# Minibinder designs against a DUF4258 domain-containing protein

The target was a DUF4258 domain-containing protein from a Deltaproteobacteria bacterium.

Target sequence: MDALPPQWRDTVRKCAKQGAIEWRTHALHRMLQRGITRGEVVETLLDGELIEAYPQDSPFPRGLLFHMNQQPLHVAASCDLETMTVHIHTAYRPDSEYFLPDFKTRRIS

Starting binder sequence: MSRRLRRKLEYFEMFLQIVRNLAKKFERKQAEGGGGDADEIEREFERELREVFRIFLARMFAD

Folding the sequences together gives this model.
Amino acid sequence: MDALPPQWRDTVRKCAKQGAIEWRTHALHRMLQRGITRGEVVETLLDGELIEAYPQDSPFPRGLLFHMNQQPLHVAASCDLETMTVHIHTAYRPDSEYFLPDFKTRRIS
Amino acid sequence: MSRRLRRKLEYFEMFLQIVRNLAKKFERKQAEGGGGDADEIEREFERELREVFRIFLARMFAD
């Protein structure tokens, strides 16, 4: 069972507090289409729960974060632990077709 | 300032960041001579800019 580096989650929080966030153009584009603000993503980086881990992702280990503030939000982010920078890959509202009502568990179907 | 207006201003700032990123991308492509002629690179930039602008306007008029 692969896990992210032990400092990953805390480093992501530090990055969000410092504003050390790289917003990929593709991520911003999807957020705009979906009506998701950068502030909502920042809240998820700070307060979100890690629900999926991809420690082997290149170039930096990636996690899927979940936060609930009136609406559910998923944020896929990776963290460059050496430069203390978090990279936003995408953000979306979890779809009931693909996630159970807890917004954390993928449907097996 | 109302929450609705604040959100729309945030979308506008996101749009500006996308445009800035696109401009940097195309400046880099033009400097590198990236395998296409200058007119084709410029047409690609205009197409991408127009698409992002359409998405932004749709967001601004959403209720």
């Amino acid at each position: 069972m692969d896990a992210l580096p032990p400092q990953w989650r805390d480093t992501v929080r530090k990055c969000a507090k410092q504003g050390a966030i790289e917003w990929r153009t593709h991520a911003l584009h999807r957020m705009l289409q979906r009506g998701i603000t950068r502030g909502e993503v920042v809240e998820t980086l700070l307060d979100g729960e890690l629900i999926e881990a991809y420690p082997q992702d290149s170039p930096f280990p990636r996690g899927l974060l979940f936060h609930m503030n009136q609406q559910p939000l998923h944020v896929a982010a990776s963290c460059d632990l050496e430069t203390m920078t978090v990279h936003i890959h995408t953000a979306y509202r979890p779809d009931s077709e693909y996630f159970l009502p807890d917004f954390k568990t993928r449907r097996i179907s | 300032m109302s929450r609705r207006l604040r959100r729309k201003l945030e979308y506008f700032e996101m749009f500006l960041q996308i445009v800035r990123n696109l401009a940097k991308k195309f400046e880099r492509k033009q400097a590198e001579g990236g395998g296409g002629d200058a007119d084709e690179i410029e047409r690609e930039f205009e197409r991408e800019l127009r698409e992002v602008f359409r998405i932004f306007l749709a967001r601004m008029f959403a209720d």

All structures and outcomes here were computed, and none was measured in an experiment.

## The contact with target Thr37

The first candidate, p.Glu10Arg, gave a predicted loss against the starting design. Binder Glu10, in helix 1, lay against target Thr37, and arginine kept that contact. Small rearrangements followed, including a hydrogen bond from the backbone of binder Glu13 to target Arg38 and the separation of binder Gln17 from target Trp23. A positive charge so near target Arg38 may have been unwelcome.

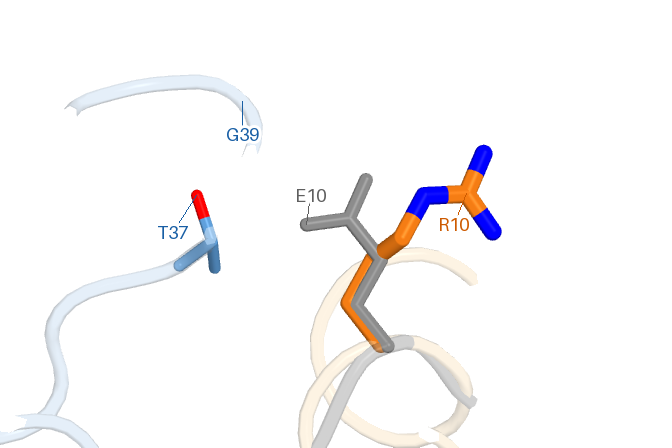
The p.Glu10Arg swap beside target Thr37 and Gly39, with the old side chain in gray, the new one in orange and target residues in blue. Each close-up shows one of several predicted models, with close polar atoms joined by dashes; the description keeps to bonds found in a majority of the models.

With p.Glu10Tyr, predicted binding was much weaker. Tyrosine also rested on target Thr37, and binder Gln17 again left target Trp23. The contacts did not explain the size of the drop, but both replacements removed an acid and added bulk, suggesting that touching Thr37 was not enough.

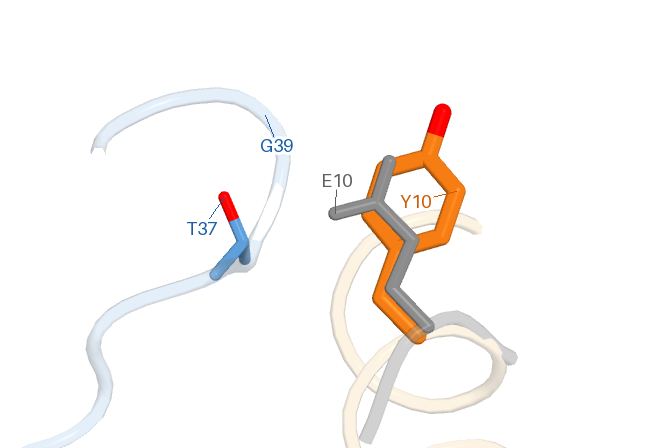
The p.Glu10Tyr swap with target Thr37 and Gly39.

## Helix 2 against target Leu32 and Gln33

The swap p.Phe56Gly was computed to be unfavorable. Binder Phe56 had only grazed target Leu32, as did glycine, and the one contact lost was again that of binder Gln17 with target Trp23. The cost may have arisen within the binder, since glycine favors helices poorly and leaves a gap where a ring once sat.

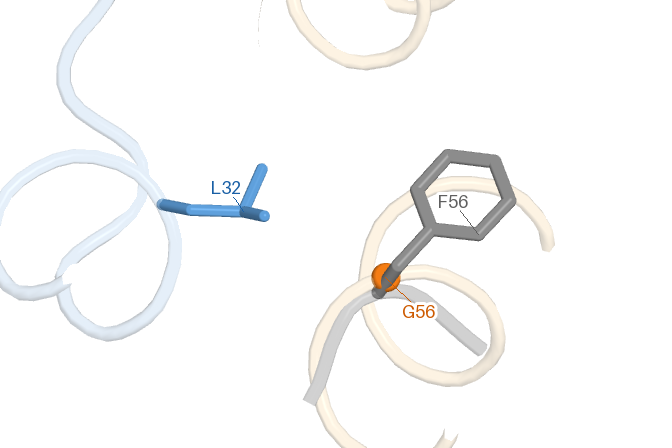
The p.Phe56Gly swap with target Leu32.

Next came p.Arg59Met, which ranked worse. Binder Arg59 had hydrogen-bonded to the backbone of target Leu32 and Gln33 while lying against Leu32 and Gly35. Methionine retained only the packing on Leu32. Its side chain cannot donate a hydrogen bond to a backbone carbonyl, which probably accounted for the loss.

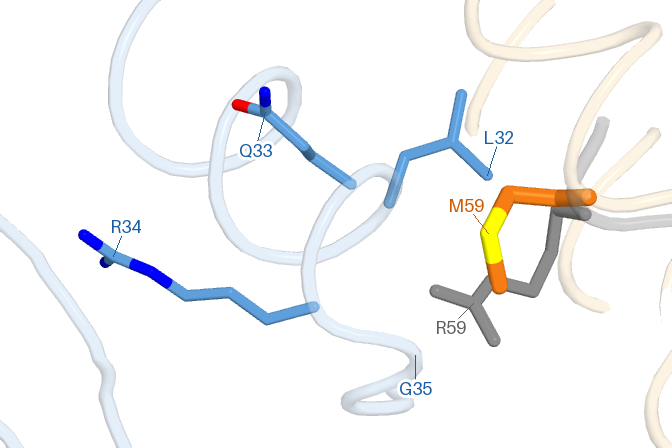
The p.Arg59Met swap with target Leu32, Gln33, Arg34 and Gly35.

The candidate p.Ile55Ala produced a predicted gain and became the working design. Binder Ile55 had pressed on target His29, Leu32 and Gln33. Alanine kept the latter two, and binder Val52 took up the contact with His29. A small, helix-favoring residue may have let helix 2 settle more comfortably against the target. Binder Gln17 parted from target Trp23 here too, so that contact appeared dispensable.

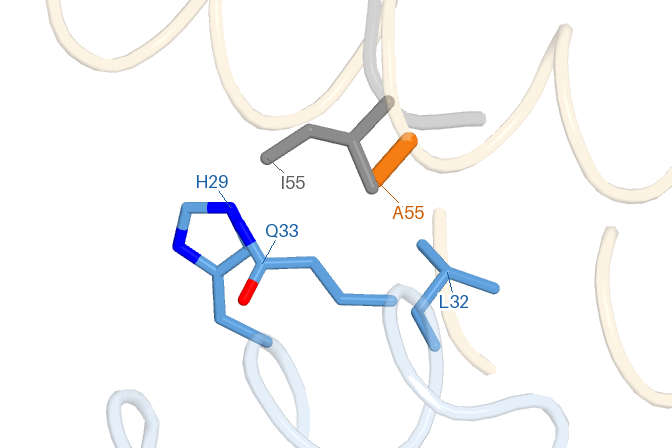
The p.Ile55Ala swap with target His29, Leu32 and Gln33.

## The surface from target Thr25 to Glu40

Combining p.Glu10Leu, p.Met14Asp and p.Gln17Asn brought a large predicted loss. In the working design, binder Glu10 now formed a salt bridge with target Arg38 and a hydrogen bond to its backbone, whereas leucine made no lasting contact. Binder Met14 had nestled against target Met31, Leu32 and Arg38, and aspartate traded that packing for a salt bridge to Arg38. The shorter Asn17 still reached target Leu28 but lost the hydrogen bond to Arg38. No single swap could be blamed, though the new salt bridge evidently did not make up for the rest.

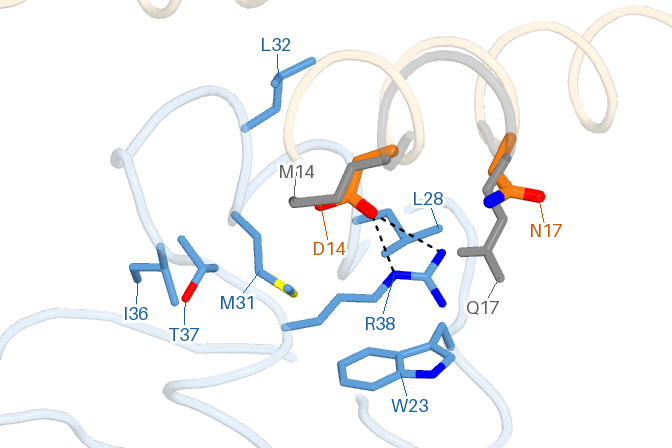
The p.Met14Asp and p.Gln17Asn swaps with target residues including Leu28, Met31, Leu32 and Arg38.

A candidate carrying p.Ile18Leu, p.Ala55Leu and p.Phe56Tyr was far inferior by the score. Binder Leu18 added target Thr25 to its contact with Leu28, binder Leu55 reached target His29, and binder Tyr56 had no persistent partner. Meanwhile, binder Asn21 and Leu22 stopped packing against target Thr25, and binder Val52 left His29. Renewed bulk at position 55 may have undone the earlier gain, but its effect could not be separated from the others.

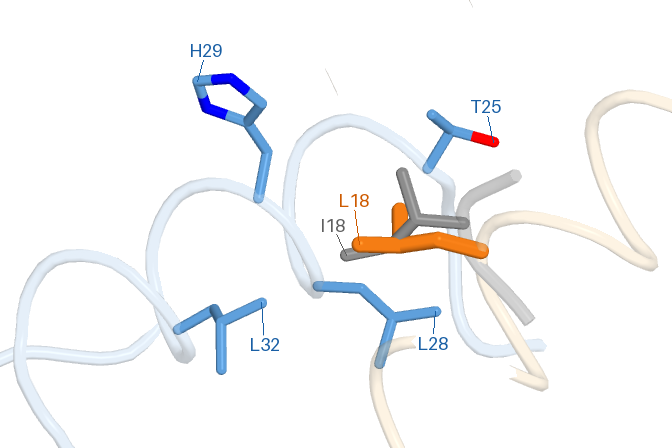
The p.Ile18Leu swap with target Thr25, Leu28, His29 and Leu32.

Predicted binding was much weaker after p.Arg7Asn, p.Glu10Thr and p.Asn21Val. Binder Arg7, although near the like charge of target Arg93, had supplied a salt bridge to target Glu40 and a hydrogen bond to the Gly35 backbone. Asparagine merely brushed target Thr37. Binder Thr10 kept Thr37 but lost Arg38, and binder Val21 could not replace the hydrogen bond from asparagine to target Thr25. Removing polar anchors at both ends of the helix 1 contact was the likely cause.

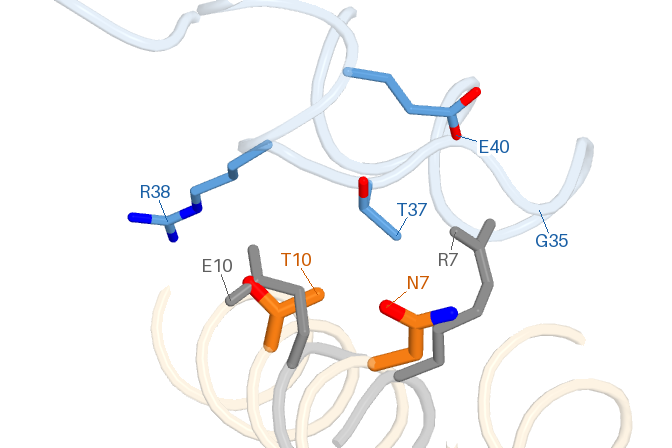
The p.Glu10Thr and p.Arg7Asn swaps with target Gly35, Thr37, Arg38 and Glu40.

Together, p.Phe15Asn, p.Ile18Val and p.Glu51Ala ranked far worse. The contacts gave little reason for this: binder position 15 still skimmed target Leu32, Val18 still met target Leu28, and the backbone of Ala51 gained a hydrogen bond to target His29. Less hydrophobic bulk at positions 15 and 18 might have loosened the packing within the binder or at the interface.

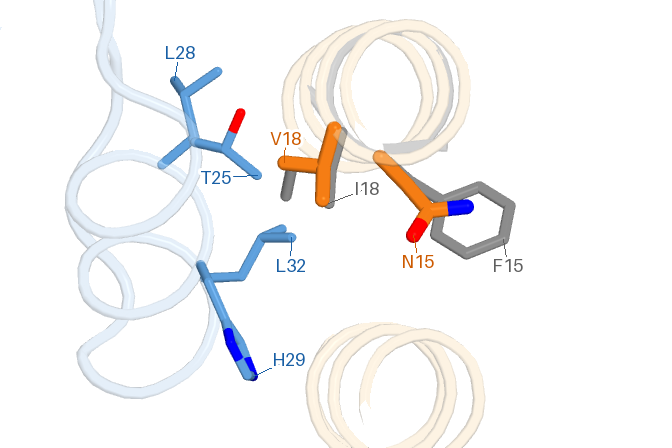
The p.Ile18Val and p.Phe15Asn swaps with target Thr25, Leu28, His29 and Leu32.

The set p.Arg7His, p.Met14Lys and p.Asn21Gln was computed to be strongly unfavorable. The binder could not be placed reliably, so its new contacts were unknown. Histidine at position 7 would probably struggle to replace the salt bridge to target Glu40, and lysine at 14 would bring a positive charge next to target Met31, Leu32 and Arg38. The effect of glutamine at 21, where asparagine had bonded to target Thr25, could not be judged separately.

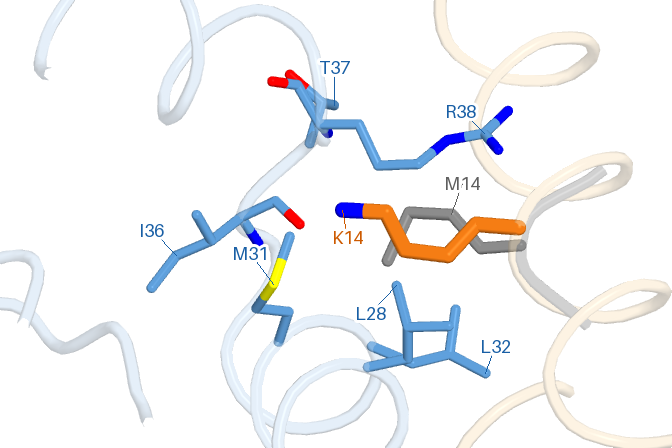
The p.Met14Lys swap, with the variant laid onto the earlier design's pose, beside target Leu28, Met31, Leu32 and Arg38.

For p.Glu10Asp, p.Ala55Ile and p.Arg59Gln, the result was a predicted loss. Binder Asp10 preserved the interactions of glutamate with target Thr37 and Arg38, and binder Gln59 hydrogen-bonded to the backbone of target Leu32 and Gln33. Binder Ile55 returned to target His29. Elsewhere, contacts shifted, and binder Gln17 lost its hydrogen bond to Arg38. Restoring isoleucine reversed a favorable swap and was a plausible contributor, though it was not isolated here.

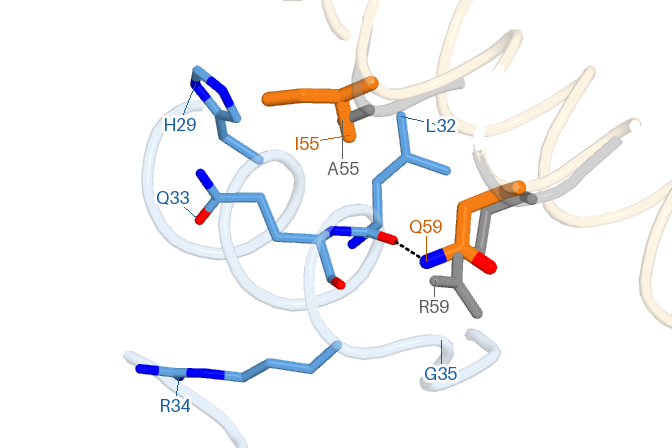
The p.Arg59Gln and p.Ala55Ile swaps with target His29, Leu32, Gln33, Arg34 and Gly35.

## The patch at target Met31 and Leu32

The single swap p.Phe15Tyr left predicted binding about the same and was not carried forward. Either ring made only glancing contact with target Leu32. The added hydroxyl apparently found neither a partner nor an obstacle at this peripheral binder position.

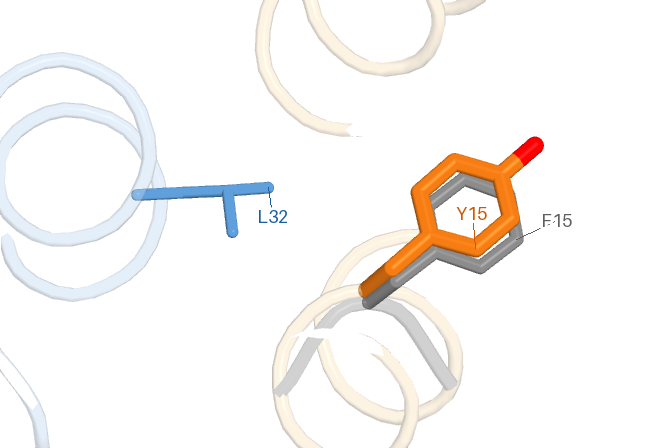
The p.Phe15Tyr swap with target Leu32.

On its own, p.Met14Glu caused a large predicted loss. Glutamate made a hydrogen bond to the backbone of target Arg38 but gave up the packing of methionine against Met31, Leu32 and Arg38. Binder Gln17 also lost its hydrogen bond to Arg38. In line with the aspartate and lysine candidates, this suggested that position 14 needed a nonpolar side chain to cover the patch, despite the positive charge nearby.

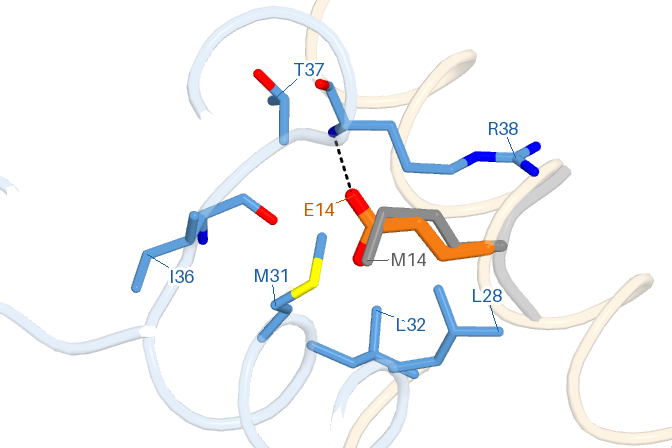
The p.Met14Glu swap with target Leu28, Met31, Leu32, Ile36, Thr37 and Arg38.

## Target Trp23, Thr25 and the Gly35 loop

The combination of p.Glu13Gln, p.Asn21Gln and p.Phe45His was superior by the score, and all three swaps entered the working design. Binder Gln21, longer than asparagine by a methylene, gave up packing on target Thr25 but kept the hydrogen bond to it and added one to the backbone of target Trp23. Binder position 13 remained on the fringe of target Arg38, and position 45 had no steady contact before or after. The new hydrogen bond was the most visible explanation, but the gain belonged to the group.

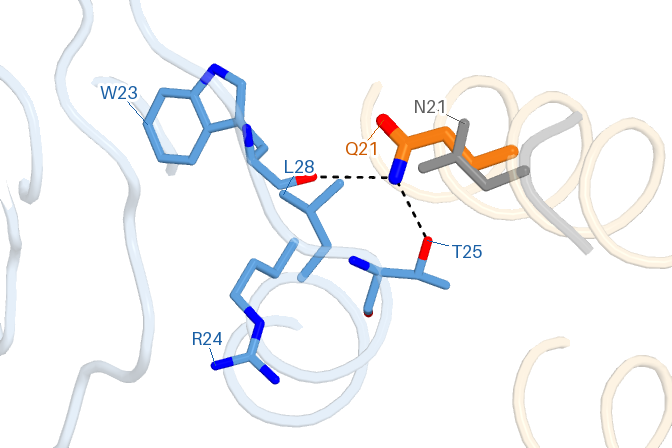
The p.Asn21Gln swap with target Trp23, Arg24, Thr25 and Leu28.

The swap p.Tyr11Phe was computed to be roughly neutral, so tyrosine stayed. Binder Tyr11 had lain across target Leu32, Gly35 and Thr37 and hydrogen-bonded to the Gly35 backbone. Phenylalanine lost that bond, kept the packing and extended it to target Ile36. Either the hydroxyl contributed little or the extra packing offset its removal.

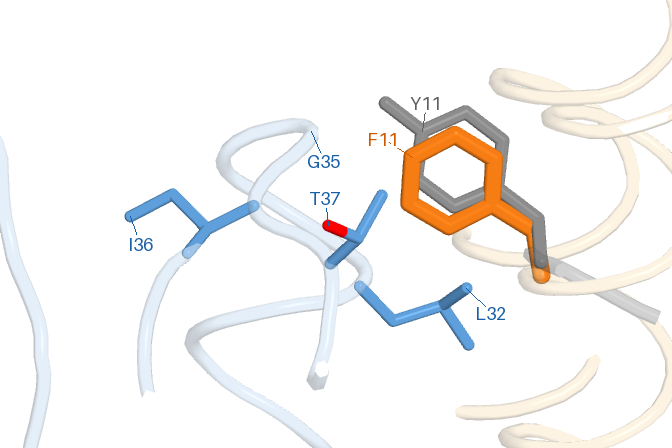
The p.Tyr11Phe swap with target Leu32, Gly35, Ile36 and Thr37.

With p.Glu10Ala, p.Phe15Gln and p.Gln21Val, the design ranked far worse. No dependable binding position emerged. Alanine could not reproduce the salt bridge from binder Glu10 to target Arg38, valine lacked the amide that had bonded to target Trp23 and Thr25, and glutamine removed the ring near target Leu32. Each position had been changed in earlier unfavorable combinations, and their shares remained unresolved.

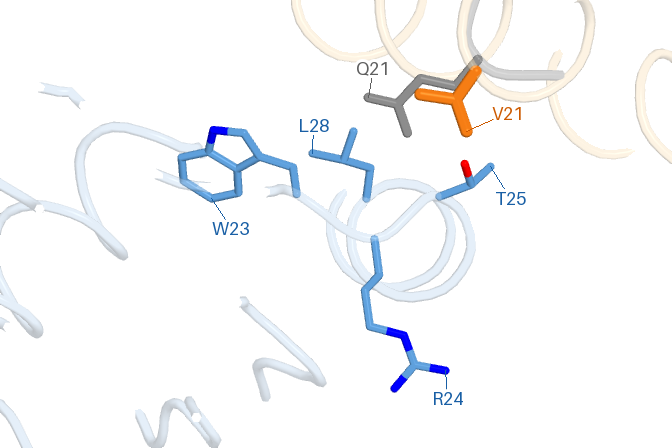
The p.Gln21Val swap, with the variant laid onto the earlier design's pose, beside target Trp23, Arg24, Thr25 and Leu28.

Tried alone, p.Arg59Gln made essentially no difference to predicted binding, and arginine was retained. Binder Gln59 kept the packing and backbone hydrogen bond at target Leu32, added a bond to the Gln33 backbone and lost contact with Gly35. Binder Tyr11 also slipped off target Thr37. Set beside the methionine result, this suggested that hydrogen-bond donation mattered more here than positive charge.

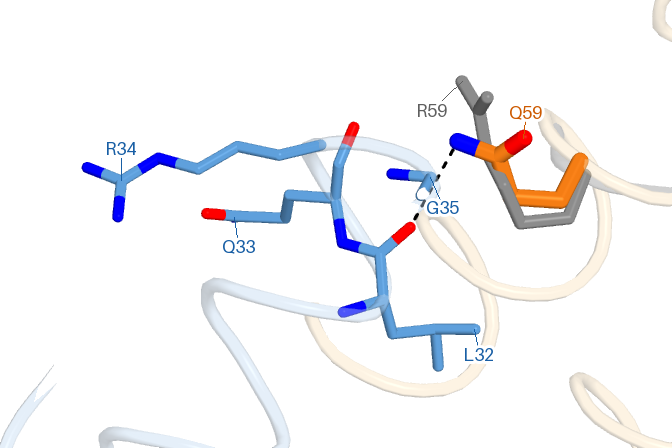
The p.Arg59Gln swap with target Leu32, Gln33, Arg34 and Gly35.

## The resulting interface

The best design carried p.Glu13Gln, p.Asn21Gln, p.Phe45His and p.Ile55Ala. It ranked far better than the start, and its interface was predicted with confidence.

Final binder sequence: MSRRLRRKLEYFQMFLQIVRQLAKKFERKQAEGGGGDADEIEREHERELREVFRAFLARMFAD

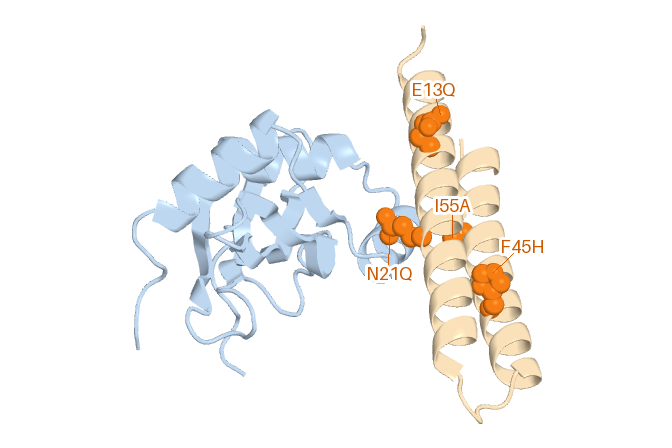
The whole final complex, with the target in pale blue, the binder in pale orange and the side chains that differ from the start as orange spheres.

The predictions favored a nonpolar center over target Leu28, Met31 and Leu32, supplied by binder Met14, Ile18 and an aromatic ring at position 11, either tyrosine or phenylalanine. Polar anchors flanked it. Binder Arg7 paired with target Glu40, Glu10 and Gln17 engaged target Arg38, and Gln21 bonded to target Thr25 and the Trp23 backbone. Support for positions 7, 17, 18 and 21 came from modelled contacts and combined swaps, so it was less direct.

On helix 2, the predictions favored a small residue at position 55, with binder Val52 against target His29, and a donor such as arginine or glutamine at 59 for the target's Leu32 backbone. They argued against a charge at 14, arginine or tyrosine at 10, glycine at 56 and methionine at 59. More tentatively, they favored keeping a ring at 15 and avoiding valine at 21.